User: How does this nanobody sit on its target, a DUF2218 domain-containing protein from Hyphomicrobiales?

Target: MPVSEARIQSEYAQRYVGQLCKHFQHKLPVEYRAGTPTATGHITFEFGSCDLVGEDEILTMRAVAETEDDLRRLEDVLARHLERFAFRDNPPIVWADAA

Starting design: QVQLVESGGGSVQPGGSLRLSCVVSGYAIRILVGGWFRQVPGKGLEWVSGILSESGDTYYADSVKGRFTISQDNAKNTVYLQMNSLKPEDTAMYYCAALIESLLTGTRSRYWGKGTQVTVSS

Folding the sequences together gives this model.
């Protein structure tokens, strides 16, 4: 299965995990554990899923999908939502394929 | 084409209040996030406050919590910053910033105003 990962440097990493999970939990299956030093989340989309970890000022988003087209769609959805929550520090969001 | 114009800056004594406005203009656009940053000469840009336009959720730097209030009027494409209990350390150039989506293309970009000066001194 195609896999992609983004590692985002931000002192608000744990907060962003919570904001992303809270945003999607109305419509999608979401598992979220708040915490310090580590916050974690898992979001299940119709076309893939994403694991979220906020720890040590790094937000890691690991996206998995059945097709490469679905993976690119998932990357875009996640990045567009994070972009809004991360307006204050505007961290770069760079995805890298992980096979 | 997209312009952000701040107003409401000026000089005030410590403990005073000012209200900043940021009018966003442009053809076929939508504000996704509005916010305020400030800069003291010789220092980096400091984030002050932000507002998510759809939800209305607001966020503040610790240094301004309880004193500043961000708000919006979506019908006027305007973002406000009410600044109360001003301190000399609030003296800075205040910049409006926004994440804006083109309704024609879906492209999202950050735009910045030219800034408005706030001076707090005796």
């Amino acid at each position: 299965m195609p896999v992609s990962e983004a590692r985002i440097q931000s002192e608000y990493a744990q907060r962003y995990v919570g904001q992303l999970c809270k945003h999607f939990q109305h419509k999608l299956p979401v598992e979220y554990r708040a915490g310090t030093p580590t916050a974690t989340g898992h979001i299940t989309f119709e076309f893939g899923s994403c694991d979220l970890v906020g720890e040590d000022e790094i937000l890691t988003m690991r996206a998995v999908a059945e097709t490469e087209d679905d993976l690119r769609r998932l990357e875009d959805v996640l990045a567009r939502h994070l972009e809004r929550f991360a307006f204050r520090d505007n961290p770069p969001i760079v995805w890298a394929d992980a096979a | 084409q997209v312009q952000l114009v701040e107003s409401g800056g000026g000089s005030v004594q410590p403990g005073g209040s000012l209200r900043l406005s940021c009018v966003v203009s442009g053809y076929a656009i939508r504000i996704l996030v509005g916010g305020w940053f400030r800069q003291v000469p010789g220092k980096g840009l400091e984030w002050v406050s932000g507002i998510l336009s759809e939800s209305g959720d607001t966020y503040y730097a610790d240094s301004v919590k309880g004193r500043f209030t961000i708000s919006q009027d979506n019908a006027k494409n305007t973002v406000y910053l009410q600044m109360n209990s001003l301190k000399p350390e609030d003296t800075a150039m205040y910049y409006c910033a926004a994440l804006i989506e083109s309704l024609l293309t879906g492209t999202r970009s950050r735009y910045w105003g030219k800034g408005t000066q706030v001076t707090v001194s005796s």

Reply: The structures here are models, and every effect on binding comes from a calculation on the interface rather than a measurement. Numbering runs sequentially along each chain, not by an antibody scheme.

The nanobody covers the target's helical R80, E83, R84 and F85 and loop residues F87, R88 and N90. Its V33, F37, A97, L99 and R110 gather around target F87, while framework W47 rests on target R88. In CDR2, L52 lies against target R84 and F85, E54 forms a salt bridge with target R84, and Y59 hydrogen-bonds to target Q19. In CDR3, E101 pairs with target R80 and R108 with target E83.

User: The starting design is the first baseline. What do the binder mutations L32->R and E101->S do?

Reply: The variant is predicted to bind much worse. L32 only grazes target R84, and E101 has its salt bridge to target R80. The variant has no reliable pose, but adding a positive charge and removing a negative one plausibly suits these arginines poorly.

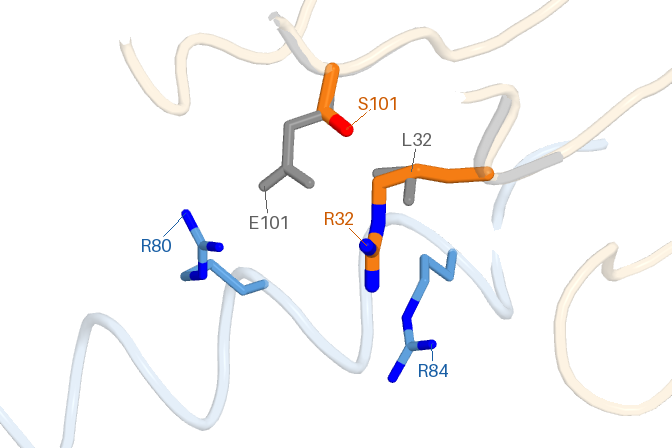
L32->R and E101->S on the earlier pose near target R80 and R84, with old side chains gray, new ones orange and target residues blue. The close-ups each come from a single predicted structure, whose polar contacts are dashed; the description keeps to bonds found in a majority of the models.

User: What about A98->D with R108->N?

Reply: Predicted binding is much worse, and the pose is uncertain. A98 skims target F87, an unpromising place for a charge. Asparagine may also be too short to replace R108's bonds to target E83 and the R80 backbone.

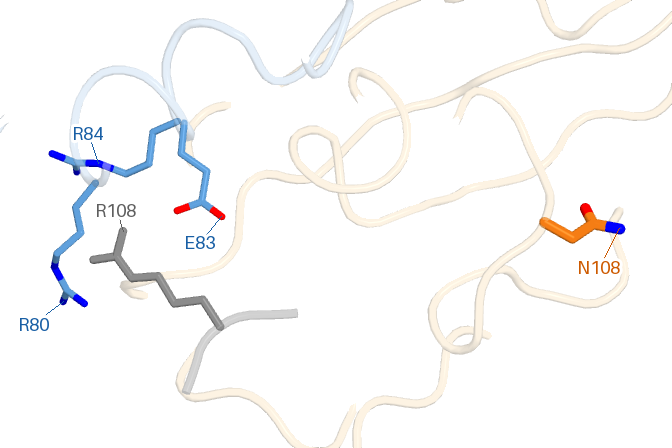
R108->N overlaid on the earlier pose, with target R80, E83 and R84.

User: And L52->S with R108->T?

Reply: This pair is also predicted to bind much worse, with no dependable placement. Serine offers little to replace L52's packing on target R84 and F85, and threonine lacks R108's reach. Either could be responsible.

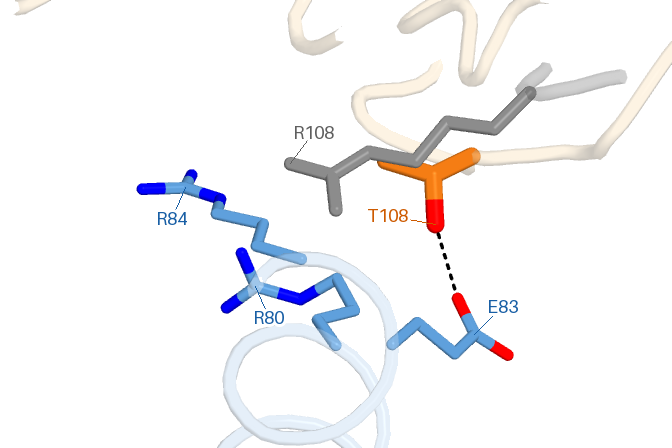
R108->T beside target R80, E83 and R84.

User: How do R108->Q and S109->G fare?

Reply: The design is predicted to bind much better and becomes the baseline. Like arginine, Q108 packs on target R80 and hydrogen-bonds to its backbone, and it trades the salt bridge with target E83 for a hydrogen bond. It also removes a positive charge from beside target R80 and R84, probably easing repulsion. Binder L99 gains contact with target R84. Position 109 has no lasting contact either way, but glycine could help the loop settle, so the credit stays with the pair.

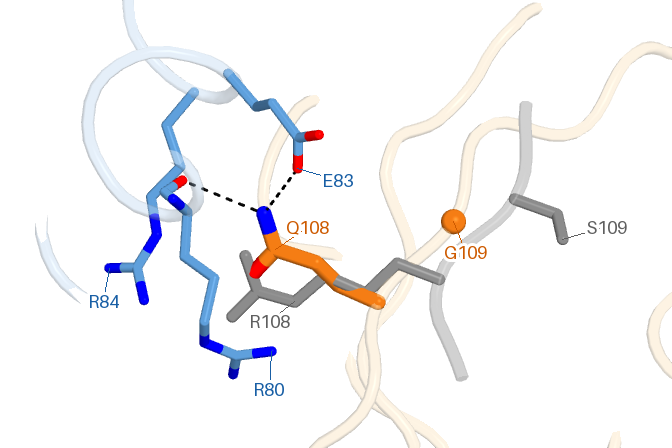
R108->Q and S109->G with target R80, E83 and R84.

User: What happens with V33->I and Y59->F?

Reply: They are predicted to make binding much worse, leaving the pose unresolved. V33 fits against target R84 and F87, where extra bulk may be awkward. Phenylalanine cannot make Y59's hydrogen bond to target Q19, though this trial doesn't show whether that matters.

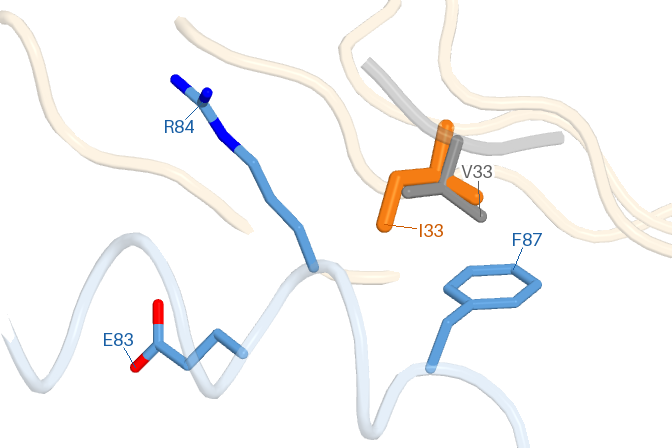
V33->I next to target E83, R84 and F87.

User: And L99->H alone?

Reply: It is predicted to bind much worse. L99 touches target E83, R84 and F87, while histidine keeps R84 and F87 only. Binder Q108 also loses its hold on target R80 and E83, suggesting that the polar ring disturbs neighboring parts of CDR3.

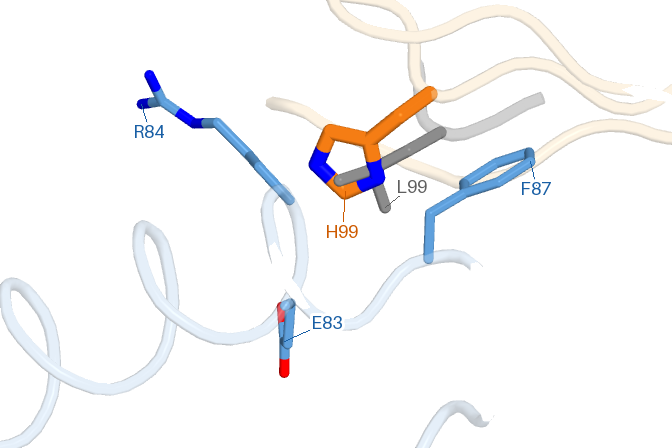
L99->H among target E83, R84 and F87.

User: What about Q108->Y with R110->V?

Reply: The prediction is much worse binding, without a trustworthy pose. Tyrosine may not reproduce Q108's hydrogen bonds. Valine's side chain cannot replace R110's, which lies along target F87 and N90 and bonds to the F87 backbone.

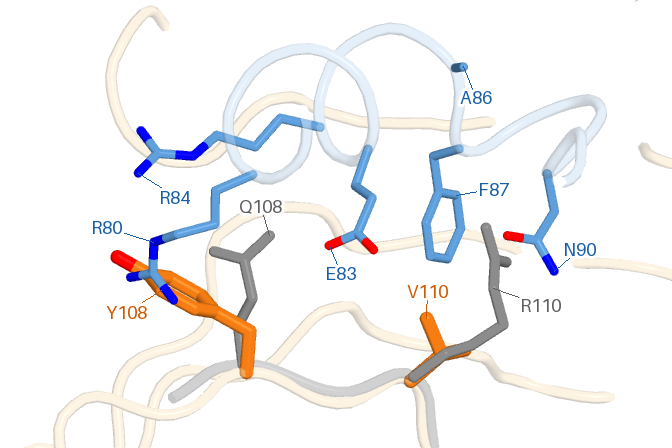
Q108->Y and R110->V overlaid on the earlier pose, with target R80, E83, R84, F87 and N90.

User: What does Y59->S do?

Reply: It is predicted to bind better and is carried into the baseline. The hydrogen bond to target Q19 disappears, and serine makes no consistent contact. That bond is evidently dispensable in the model, but the contacts don't explain the gain.

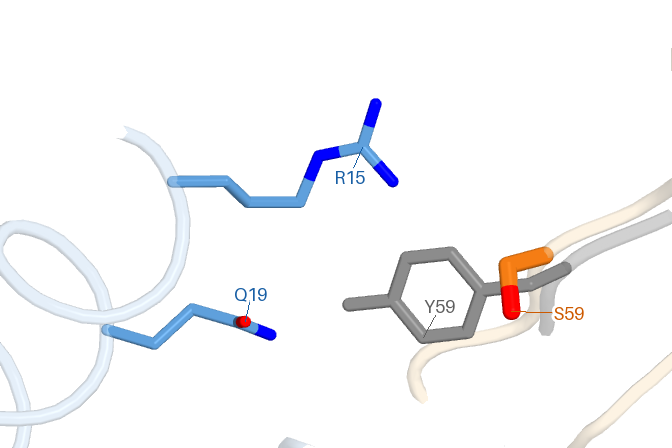
Y59->S with target R15 and Q19.

User: How about V33->M and L52->E?

Reply: Together they are predicted to bind worse. Methionine keeps V33's contact with target F87 but loses R84. Glutamate gives up L52's packing on target F85 and merely brushes R84. Binder A97 loses target F87 too. New contacts from binder F37 to target R88 and binder R110 to target N90 apparently don't compensate.

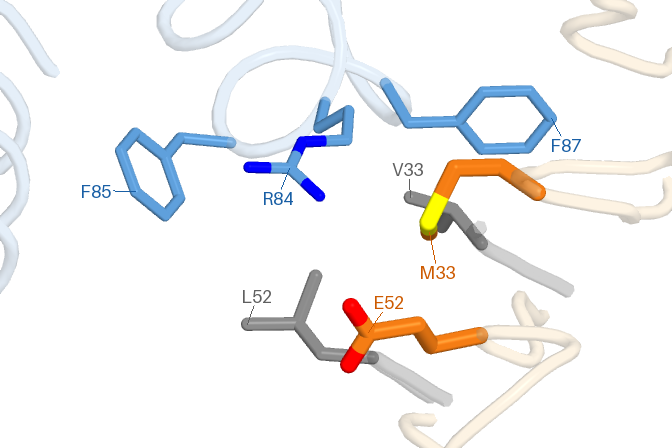
V33->M and L52->E with target R84, F85 and F87.

User: And V33->I with G34->N?

Reply: Binding is predicted to be much worse. Isoleucine still meets target R84 and F87, and asparagine, like glycine, hardly touches F87. Elsewhere, binder F37 gains target R88 and Q108 bonds to target R84, but binder L52 and A97 lose target F85 and F87, respectively. The added bulk may shift the hydrophobic fit.

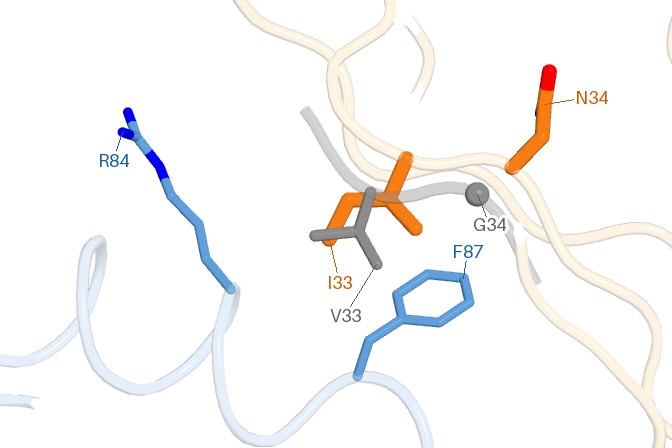
V33->I and G34->N beside target R84 and F87.

User: What about V33->D by itself?

Reply: It is predicted to bind much worse, and no convincing pose emerges. Aspartate could in principle pair with target R84, but valine also covers target F87, and burying a charge against that ring is probably costly.

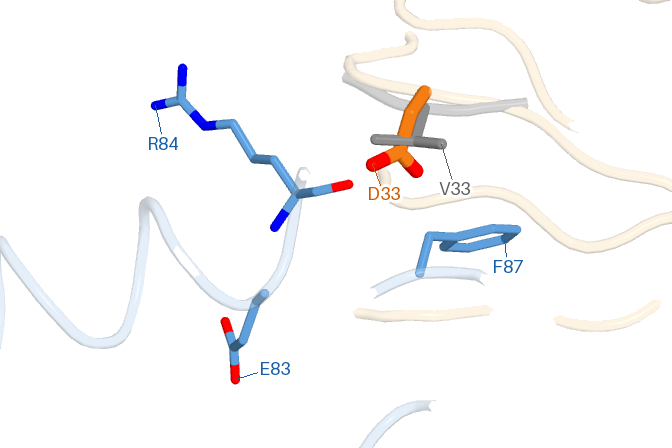
V33->D overlaid on the earlier pose, with target E83, R84 and F87.

User: And R110->Q?

Reply: This mutation is predicted to bind much worse, with the pose in doubt. Arginine's length likely lets it lie along target F87 and N90 while bonding to the F87 backbone. The shorter, neutral glutamine may not manage both.

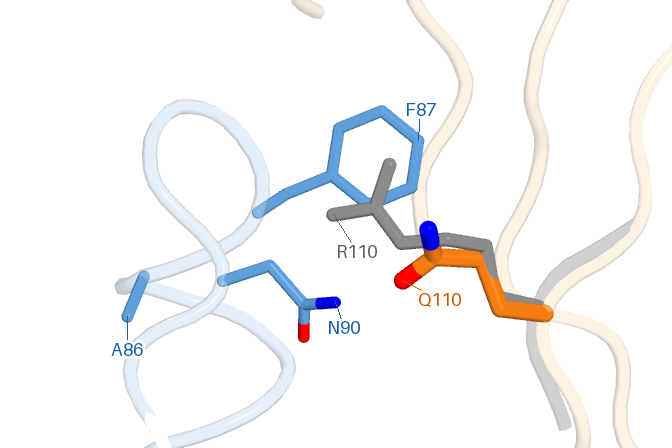
R110->Q overlaid on the earlier pose, with target A86, F87 and N90.

User: What comes of V33->M with A97->F?

Reply: Much worse binding is predicted, with no settled pose. V33 and A97 both already touch target F87, so enlarging them may fill the space its ring needs.

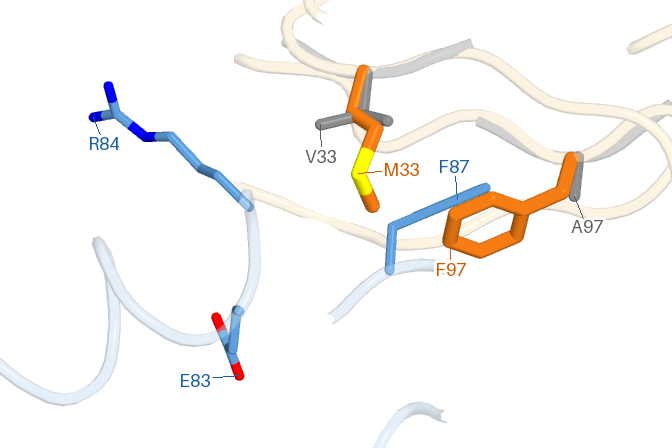
V33->M and A97->F overlaid with target E83, R84 and F87.

User: How do L32->W and L99->I fare?

Reply: The pair is predicted to bind better and joins the baseline. Tryptophan packs on target R84, which L32 only grazes, and an aromatic face suits arginine's flat, charged end. I99 keeps target F87 but gives up E83 and R84. Meanwhile binder Q108 gains packing and a hydrogen bond with target R84, and binder W47 reaches target F87. Neither mutation's share is isolated.

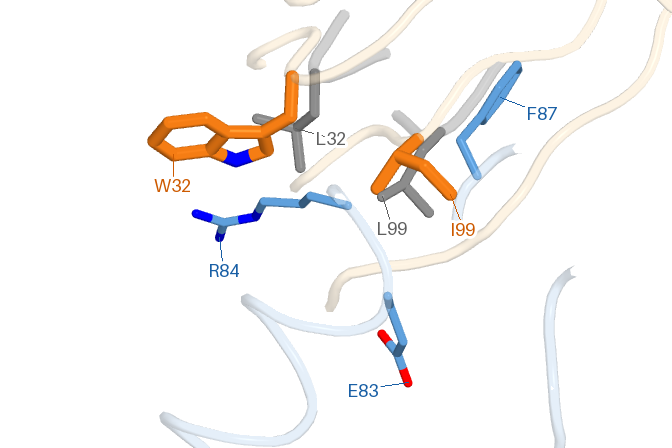
L32->W and L99->I with target E83, R84 and F87.

User: What about W32->D and S59->Y?

Reply: That variant is predicted to bind worse. D32 still packs on target R84 and adds a salt bridge, as does binder E101, although binder R30 now brings a like charge close to that arginine. Y59 regains its bond to target Q19. Since serine is already favored at 59, the loss can't be pinned on aspartate alone.

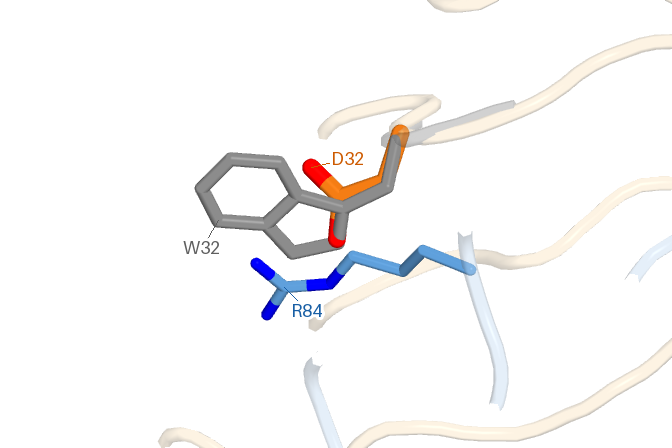
W32->D beside target R84.

User: And G34->W with Q108->R?

Reply: They are predicted to bind much worse, and the placement is unreliable. Tryptophan may crowd target F87, which G34 just skims. Arginine would return a positive charge to the neighborhood of target R80 and R84.

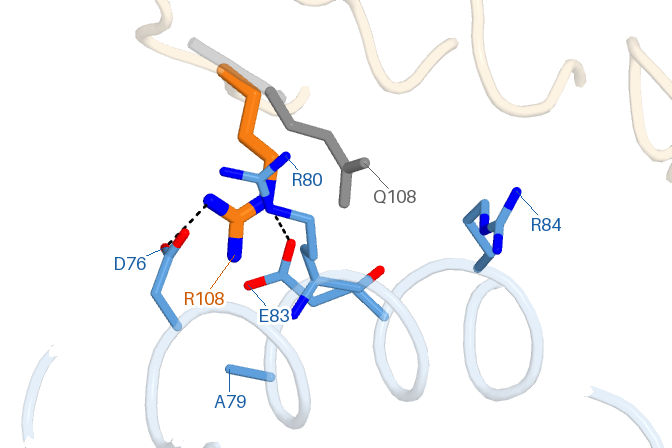
Q108->R with target D76, A79, R80, E83 and R84.

User: What do G34->D and Q108->T do?

Reply: Predicted binding is again much worse, with no clear pose. Aspartate would put a charge near target F87, and threonine is probably too short for Q108's bonds to target R80, E83 and R84.

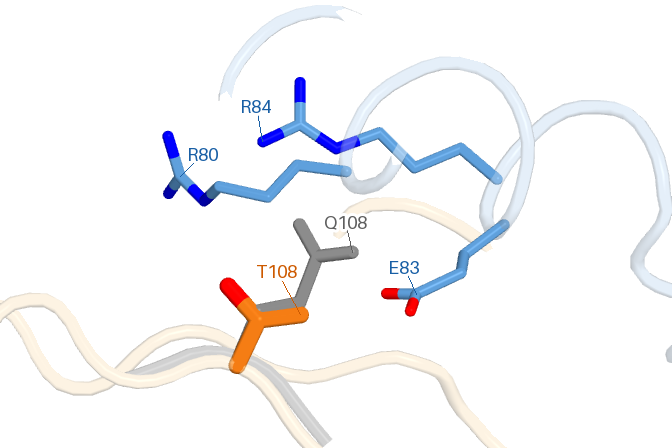
Q108->T overlaid on the earlier pose, with target R80, E83 and R84.

User: And G50->N with Q108->G?

Reply: This combination is predicted to bind much worse. N50 packs on target F87, which G50 scarcely reaches, but G108 keeps none of glutamine's contacts with target R80, E83 and R84. That loss is the likelier cause, though the two aren't separated.

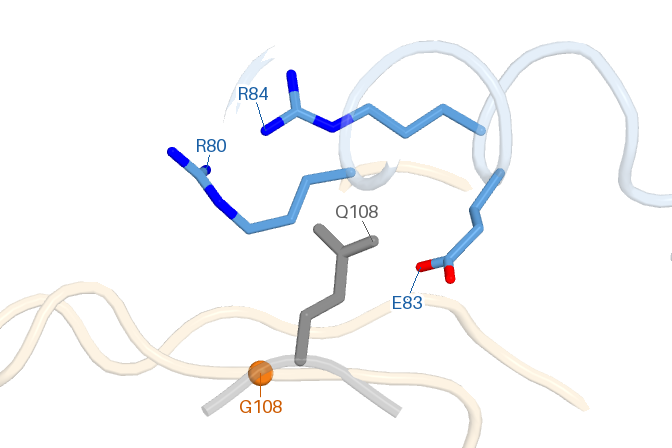
Q108->G with target R80, E83 and R84.

User: Which design is best overall?

Reply: The one carrying L32->W, Y59->S, L99->I, R108->Q and S109->G. It has a confidently modelled interface and is predicted to bind much better than the start.

Final design: QVQLVESGGGSVQPGGSLRLSCVVSGYAIRIWVGGWFRQVPGKGLEWVSGILSESGDTSYADSVKGRFTISQDNAKNTVYLQMNSLKPEDTAMYYCAAIIESLLTGTQGRYWGKGTQVTVSS

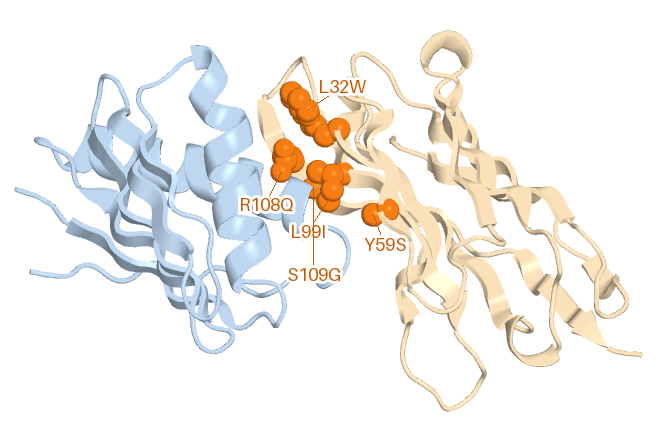
The final complex, with the target pale blue, the binder pale orange and side chains that differ from the start as orange spheres.

User: What does this target want from a binder?

Reply: The predictions favor a close, largely hydrophobic fit around target F87, made by binder V33, F37, W47, A97 and I99, with F37 and W47 also meeting target R88. They favor the long R110 along target F87 and N90, and a small serine over tyrosine at binder position 59.

On the target's helix, the favored arrangement has aromatic W32 against target R84, acidic E101 paired with target R80, and neutral Q108 hydrogen-bonding to target E83, R84 and the R80 backbone, with glycine following at 109. Evidence for these comes from paired mutations, so their individual contributions are less certain.

The predictions argue against charge at binder position 33, histidine at 99 and shortening R110. More tentatively, they discourage extra bulk at 33, 34 or 97, short side chains at 108, and added positive charge near target R80 and R84.